# Reading an antibody interface with Cyclin-F

The starting design is an antibody Fv that sits on the cyclin N-terminal domain of human Cyclin-F, mainly through its heavy-chain loops. All structures and binding effects here are computed, not measured.

Target: QASQAVSKQQVFSVQKGLNDTMRYILIDWLVEVATMKDFTSLCLHLTVECVDRYLRRRLVPRYRLQLLGIACMVICTRFISKEILTIREAVWLTDNTYKYEDLVRMMGEIVSALEGKI

Starting design: VH: EVQLVQSGAEVKKPGESLKISCKGSGYSFSTYTIGWVRQMPGKGLEWMGDIYPQLDEITYSEKFKVQVTISADKSISTAYLQWSSLKASDTAMYYCARGTLLSYFGGINYYLYWGQGTLVTVSS VL: DIVMTQTPLSLSVTPGQPASISCRSSQSLLDSDGFINLHWYLQKPGQSPQLLIYKASDRASGVPDRFSGSGSGTDFTLKISRVEAEDVGVYYCSQITLSSGTFGQGTKVEIK

Computed backbone of the complex, before any changes:
Amino acid sequence: QASQAVSKQQVFSVQKGLNDTMRYILIDWLVEVATMKDFTSLCLHLTVECVDRYLRRRLVPRYRLQLLGIACMVICTRFISKEILTIREAVWLTDNTYKYEDLVRMMGEIVSALEGKI
Amino acid sequence: EVQLVQSGAEVKKPGESLKISCKGSGYSFSTYTIGWVRQMPGKGLEWMGDIYPQLDEITYSEKFKVQVTISADKSISTAYLQWSSLKASDTAMYYCARGTLLSYFGGINYYLYWGQGTLVTVSS
Amino acid sequence: DIVMTQTPLSLSVTPGQPASISCRSSQSLLDSDGFINLHWYLQKPGQSPQLLIYKASDRASGVPDRFSGSGSGTDFTLKISRVEAEDVGVYYCSQITLSSGTFGQGTKVEIK
């Protein structure tokens, strides 16, 4: 908890308008998605790590935070899980807040920012 | 499926207290805002306020902030709207509604799911 | 407070004909991130409101393509290309945030 708290502060040093509470809420929602889809705790952990690594590198507007989270999960299920989270399912899980194309673009931005080291 | 089920119709006298409920199911109750909307007989929709149950964060419309109390009990997935002393002018239909996660992050709220409404009648 | 003004307040339409409803806000509803905080609801007789259009132009799930929304800034329009009997009810525009919320006065749509 203490070491993670220090990491979280470093995560937000680049950000404007994002805070630990927003990250907590995003993670809580990702837990809900993982539970619904029966994804492993490893998948969820790697998703959260992916989110944190991206946040250290790129400024993210608040309205894109949910998009970032679900896009990380879409990517991570393709490396870890036998059952993938499809792009259409991911869009639906955001209550259609974002379009299919937005999710595809976000996935590309994540891969680029993390230099393919998912 | 997401559902919001509200408590039944109420008939009350001026000065009485009242607490009506909205029970959410089919989703993680605490992670989404619940809003309350009033509709007086023959009138339009009026936003009363929102609660974010995970953080117990409540925002009231200026018009309603001294007239009602909004609350939630996460353990039973239920939001509440409460009056300490009803007036005849509180006679109305009251709806609860669930927003999206974007409402918390982006500050943009629109209601995807609505309760069936609770009719409150306050008369002598 | 953001004032939301709808016109007309009442509309009587011959079935199969188009209908158009205007909503004007006292302040821009375009936020700095490019989202438009203008949403449309329909309340059919005896029913709860239902979301029709969100973010000015996106149709909610299950909403027929005869409904379309447009506009930006302060001026917004909901159009029904061919009004059907099931479209009868009161239409509301809204803007709601975590700190405030306003509905328009409503536009009652009836069949002639």

Numbering runs sequentially along each chain. In CDR-H3, heavy-chain Phe105 nestles among target Met22, Ile25, Leu26, Arg62, Leu65 and Gln66, while heavy-chain Arg98 pairs with target Asp95. CDR-H1 and CDR-H2 line the helix bearing target Asp28, and the light chain meets target Tyr63 and the loop around Thr97.

## CDR-H3 and its surroundings

Is binding impaired by changing heavy-chain glycine 106 to serine and tyrosine 110 to arginine? Prediction: no, it's preserved. The arginine hydrogen-bonds to target Thr97 and the Asp95 backbone, but the serine makes no lasting contact, and some contacts with target Tyr24, Ile25 and Tyr63 disappear. Gains and losses may cancel, and the start remains the running best.

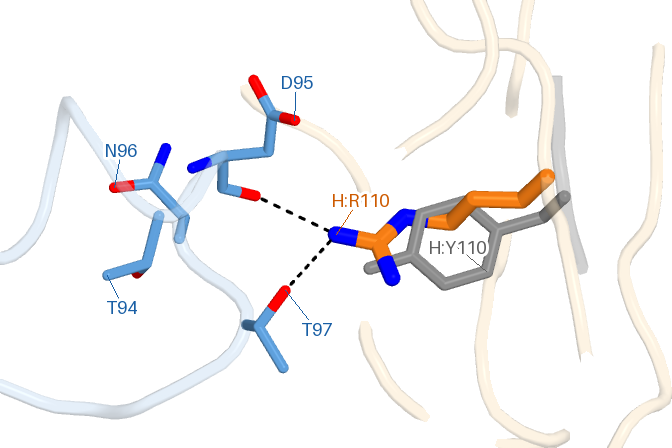
Heavy-chain tyrosine 110 to arginine near target Asp95 and Thr97, with the old side chain gray, the new orange and the target blue. Here and below, any dashes link polar atoms that lie close in one sampled model; the description keeps to bonds found in a majority of the models.

Compared with the running best, does changing heavy-chain tyrosine 27 to threonine and leucine 101 to tyrosine improve binding? Prediction: no, binding declines. Leucine rests against target Trp29 and Gln66, whereas tyrosine keeps only Gln66, perhaps because its ring fits poorly. The threonine merely grazes target Glu32.

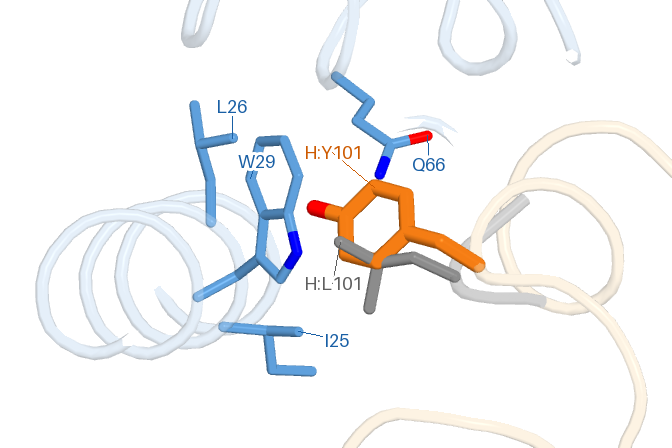
Heavy-chain leucine 101 to tyrosine, near target Trp29 and Gln66.

Is the candidate with heavy-chain tyrosine 104 to isoleucine and isoleucine 108 to arginine a stronger binder? Prediction: no, it's weaker. Position 104 still meets target Ile25, and the arginine only brushes target Tyr63. Contacts lost elsewhere, with target Tyr24, Ile25 and Gln66, may explain the decline.

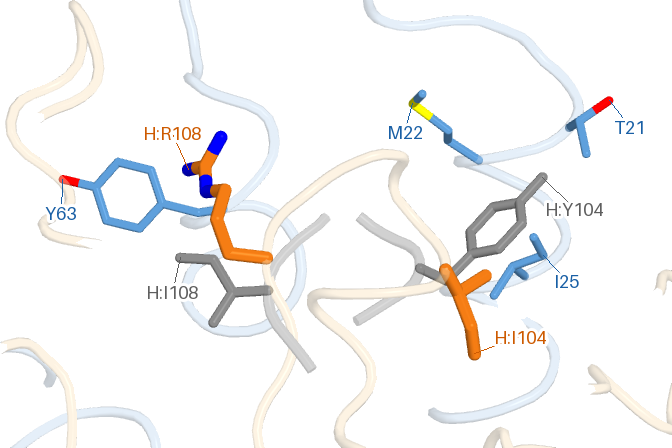
Heavy-chain tyrosine 104 to isoleucine and isoleucine 108 to arginine, near target Ile25 and Tyr63.

Does binding suffer from heavy-chain leucine 102 to serine and light-chain leucine 98 to lysine? Prediction: no, it holds about level. Serine gives up leucine's packing against target Tyr63 and Thr97, possibly offset by new contacts from heavy-chain Tyr32 and Ile108. Light-chain position 98 has no stable contact either way. Neither substitution is kept.

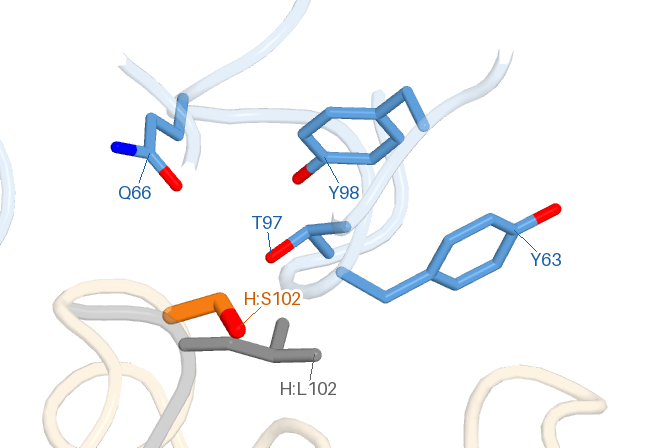
Heavy-chain leucine 102 to serine, near target Tyr63 and Thr97.

## The target's Asp28 helix and Asp95 loop

Against the running best, is binding improved by heavy-chain threonine 31 to leucine and glutamine 54 to lysine? Prediction: yes, it improves. Leucine retains threonine's contact with target Asp28 and adds Trp29, whose ring suits a nonpolar partner. Lysine trades a hydrogen bond to target Tyr24 for a salt bridge with Asp28. Either could drive the gain, and both carry forward.

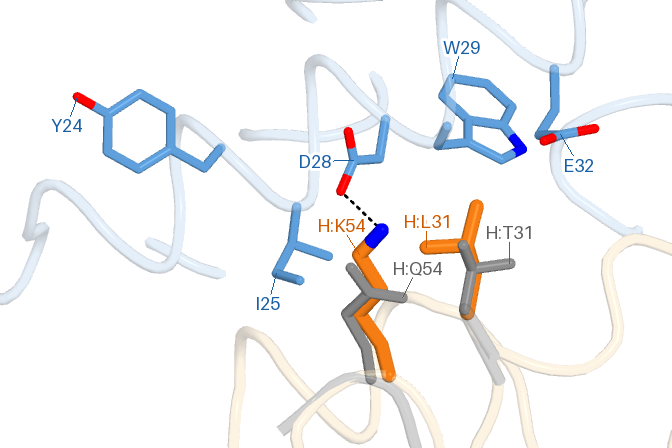
Heavy-chain threonine 31 to leucine and glutamine 54 to lysine, near target Tyr24, Asp28 and Trp29.

Does pairing heavy-chain leucine 102 to serine with tyrosine 110 to arginine make a stronger binder? Prediction: yes, slightly stronger. Serine now hydrogen-bonds to target Thr97, and arginine bonds to the target Asp95 backbone where tyrosine hardly engaged. Polar partners seem to suit this loop, and both join the running best.

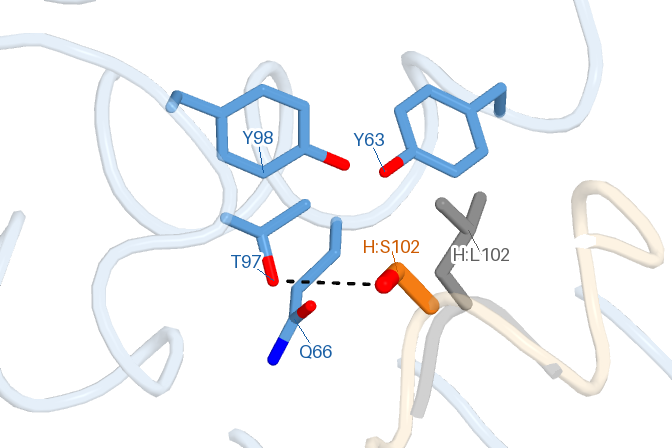
Heavy-chain leucine 102 to serine, near target Gln66 and Thr97.

Is binding impaired by heavy-chain arginine 98 to tyrosine and light-chain phenylalanine 35 to tryptophan? Prediction: yes, impaired. Tryptophan keeps target Tyr63 and adds Tyr98, but removing the arginine breaks the salt bridge to target Asp95. The bridge to target Asp28 also goes, and these losses probably outweigh the added packing.

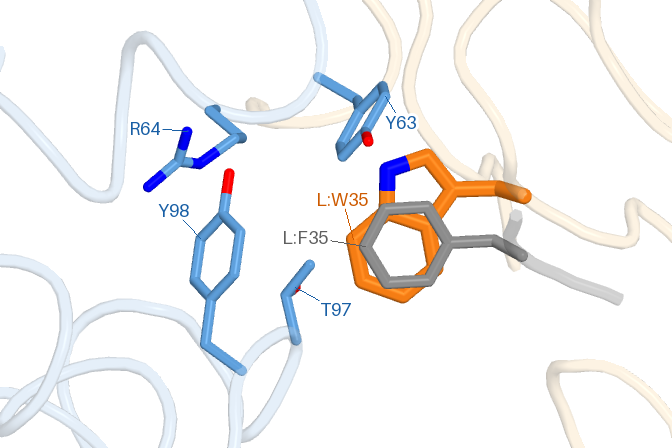
Light-chain phenylalanine 35 to tryptophan, near target Tyr63 and Tyr98.

## The target's Met22 patch and its neighbors

Relative to the running best, do heavy-chain phenylalanine 105 to aspartate and glycine 106 to tyrosine improve binding? Prediction: no, it declines sharply. Aspartate only skims the hydrophobic patch that the ring occupied, tyrosine scarcely reaches target Arg62, and the antibody shifts position. A small charged group is likely a poor match for the target's methionine, isoleucine and leucines.

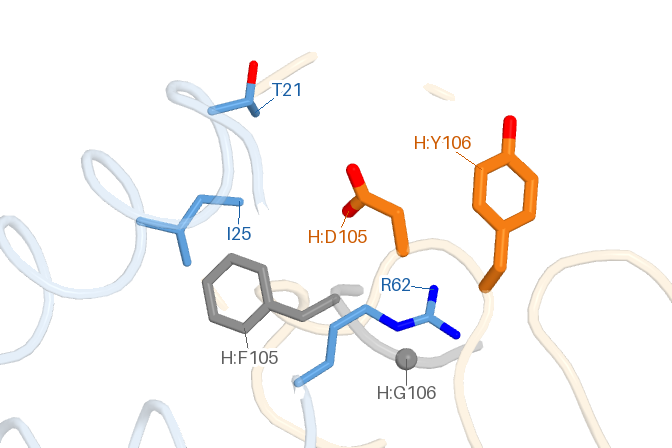
Heavy-chain phenylalanine 105 to aspartate and glycine 106 to tyrosine near target Thr21, Ile25 and Arg62, with the old binder overlaid on the new pose.

Is the candidate with heavy-chain leucine 31 to threonine and serine 102 to threonine a stronger binder? Prediction: no, it's weaker. Position 102 keeps its bond to target Thr97 and gains Gln66 and Tyr63, but position 31 loses target Asp28. That loss, with others at target Thr21, Arg62 and Asp95, may matter more.

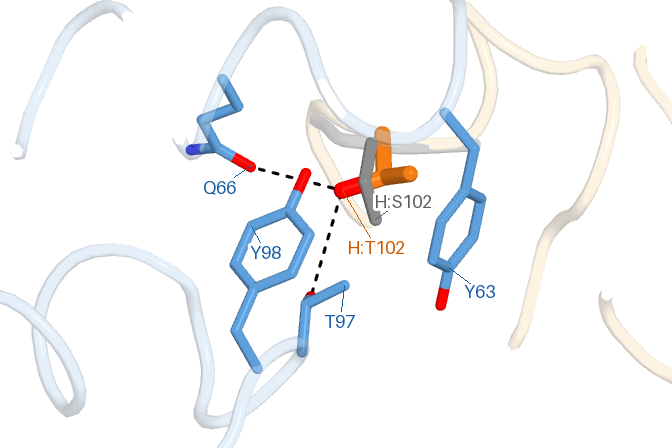
Heavy-chain serine 102 to threonine, near target Tyr63, Gln66 and Thr97.

Do heavy-chain lysine 54 to arginine and arginine 110 to tyrosine impair binding? Prediction: no, it's preserved. The new arginine maintains the salt bridge with target Asp28, and tyrosine takes over the bond to the target Asp95 backbone, plausibly explaining the tie. The running best stays.

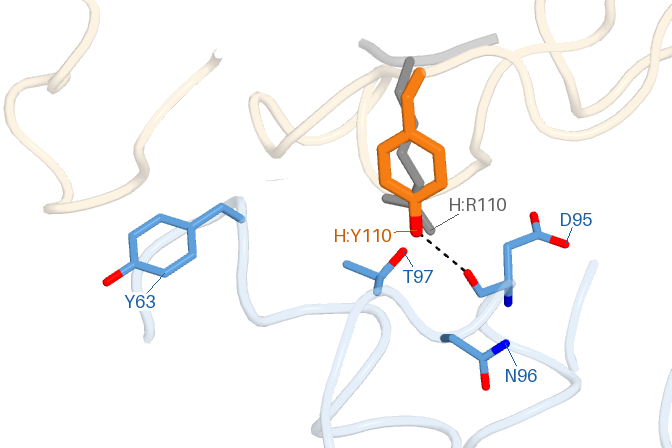
Heavy-chain arginine 110 to tyrosine, near target Asp95 and Thr97.

Does binding improve on the running best with heavy-chain tyrosine 52 to valine and phenylalanine 105 to glutamate? Prediction: no, it declines. The short valine nearly loses target Ile25. Glutamate hydrogen-bonds to target Asn19 and still meets Met22, but abandons Ile25, Leu26, Leu65 and Gln66. Reduced hydrophobic packing is the likely cost.

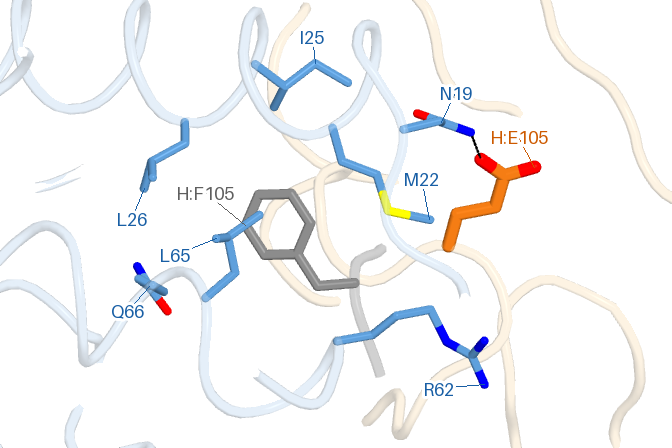
Heavy-chain phenylalanine 105 to glutamate, near target Asn19, Met22 and Leu65.

Do heavy-chain phenylalanine 105 to tyrosine and light-chain tyrosine 54 to threonine give a stronger binder? Prediction: no, a weaker one. The new tyrosine bonds to the backbone of target Met22 and Leu26 but loses Ile25 and Gln66, while threonine forfeits the hydrogen bond and packing at target Asn96. Either substitution could be responsible.

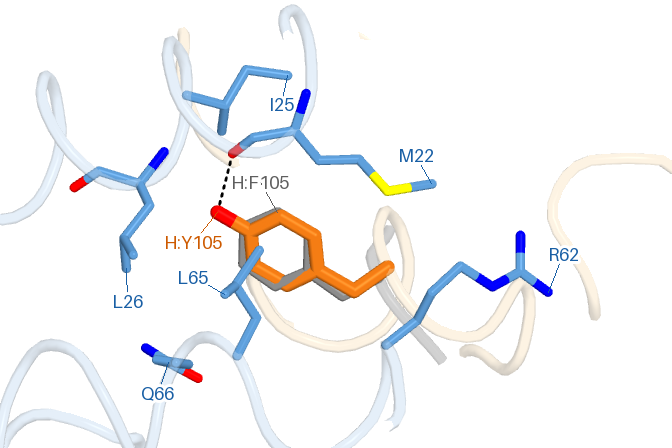
Heavy-chain phenylalanine 105 to tyrosine, near target Met22, Leu26 and Leu65.

## Around target Thr97, Ile25 and Tyr63

Is binding impaired by heavy-chain serine 102 to asparagine and arginine 110 to leucine? Prediction: yes, impaired. Asparagine hydrogen-bonds to target Tyr98 instead of Thr97, and leucine's side chain cannot replace arginine's bond to the target Asp95 backbone. The loop probably loses useful anchors.

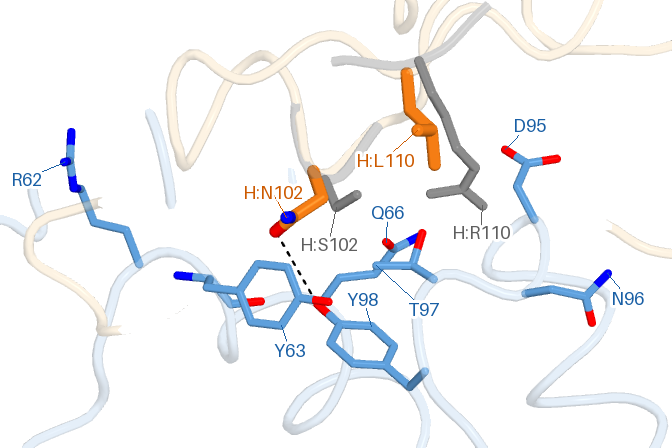
Heavy-chain serine 102 to asparagine and arginine 110 to leucine, near target Asp95, Thr97 and Tyr98.

Compared with the running best, do heavy-chain tyrosine 52 to phenylalanine and threonine 100 to alanine improve binding? Prediction: yes, slightly. Each sheds a hydroxyl while keeping its partner, target Ile25 and Asp95 respectively, and heavy-chain Lys54 gains contact with target Ile25. The contacts offer no clear explanation. Both substitutions carry forward.

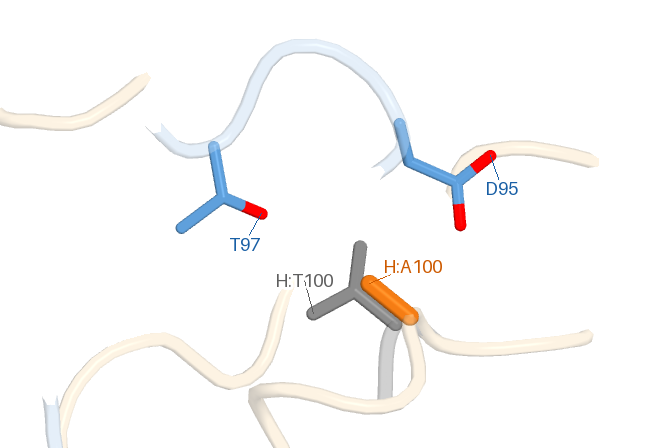
Heavy-chain threonine 100 to alanine, near target Asp95 and Thr97.

Is the candidate with heavy-chain isoleucine 108 to asparagine and light-chain lysine 55 to glutamine a stronger binder? Prediction: no, it's weaker. Isoleucine leans on target Tyr63, and lysine hydrogen-bonds to that residue and the target Thr97 backbone. Neither replacement holds a contact, which a new salt bridge to target Arg62 apparently cannot offset.

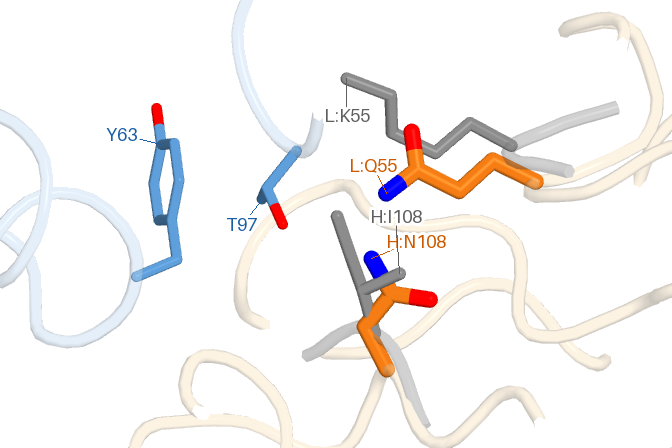
Light-chain lysine 55 to glutamine and heavy-chain isoleucine 108 to asparagine, near target Tyr63 and Thr97.

Does binding suffer from heavy-chain lysine 54 to phenylalanine and arginine 110 to tyrosine? Prediction: yes, it does. Phenylalanine touches target Ile25 and Asp28 but cannot form a salt bridge, and tyrosine drops the bonds to target Asp95 and Thr97. Because this tyrosine is tolerated alongside heavy-chain Arg54, the missing charge at position 54 is the likelier cause.

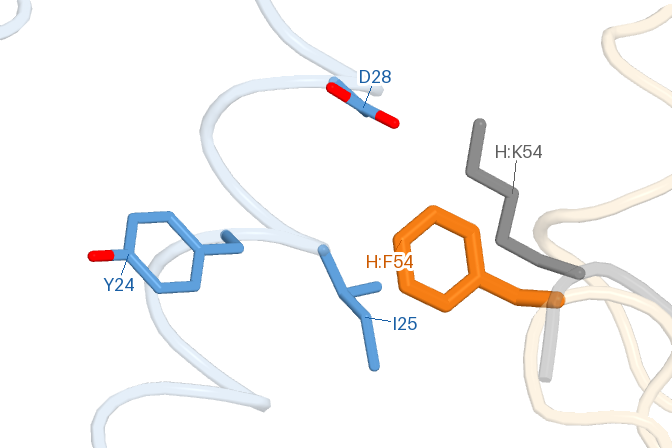
Heavy-chain lysine 54 to phenylalanine, near target Tyr24, Ile25 and Asp28.

Against the running best, is binding improved by heavy-chain serine 102 to leucine and light-chain phenylalanine 35 to tyrosine? Prediction: no, it declines. Leucine lies against target Tyr63 and Thr97 but lacks serine's hydrogen bond. Tyrosine keeps target Tyr63 and adds a bond to Arg64, seemingly too little to compensate.

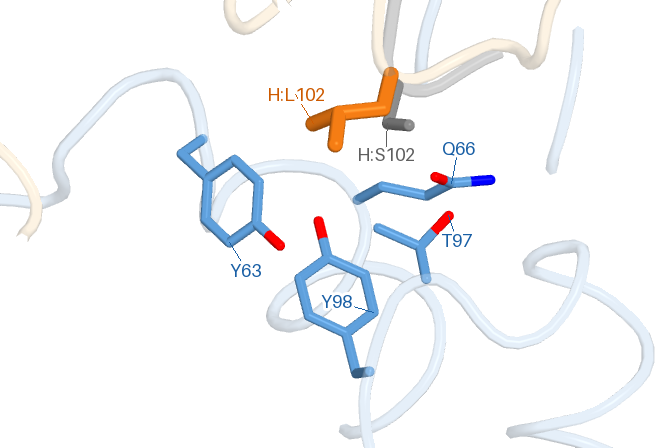
Heavy-chain serine 102 to leucine, near target Tyr63 and Thr97.

## The whole interface

The overall best carries six substitutions, giving heavy-chain Leu31, Phe52, Lys54, Ala100, Ser102 and Arg110. It is predicted to bind far better than the start, with a confidently modelled interface.

Final design: VH: EVQLVQSGAEVKKPGESLKISCKGSGYSFSLYTIGWVRQMPGKGLEWMGDIFPKLDEITYSEKFKVQVTISADKSISTAYLQWSSLKASDTAMYYCARGALSSYFGGINRYLYWGQGTLVTVSS VL: DIVMTQTPLSLSVTPGQPASISCRSSQSLLDSDGFINLHWYLQKPGQSPQLLIYKASDRASGVPDRFSGSGSGTDFTLKISRVEAEDVGVYYCSQITLSSGTFGQGTKVEIK

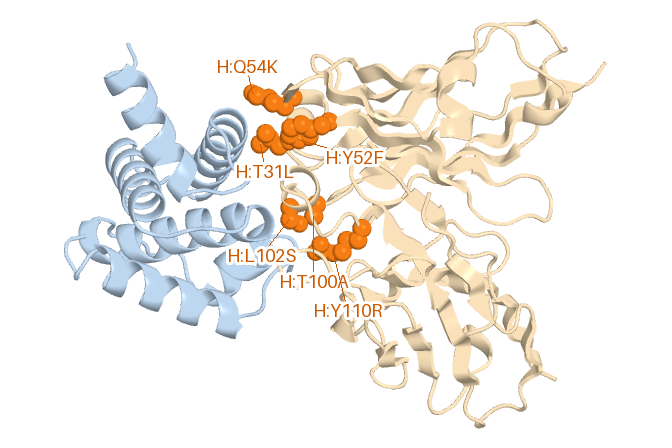
The final complex, with the target pale blue, the binder pale orange and the substituted side chains as orange spheres.

The predictions favor phenylalanine at heavy-chain 105, against the target's hydrophobic Met22 patch. Along the target's Asp28 helix, they favor a positive charge at heavy-chain 54, leucine at 31 and 101, and aromatic rings at 52 and 104. At the target's Asp95 loop, they favor heavy-chain Arg98, a small residue at 100, serine at 102 and a hydrogen-bond donor at 110. Light-chain Tyr54 and Lys55 support that loop, and heavy-chain Ile108 covers target Tyr63.

They disfavor acidic residues at heavy-chain 105, breaking the salt bridges to target Asp28 or Asp95, and trading the loop's hydrogen bonds for nonpolar bulk. Since every candidate pairs two substitutions, each single-position preference remains an inference.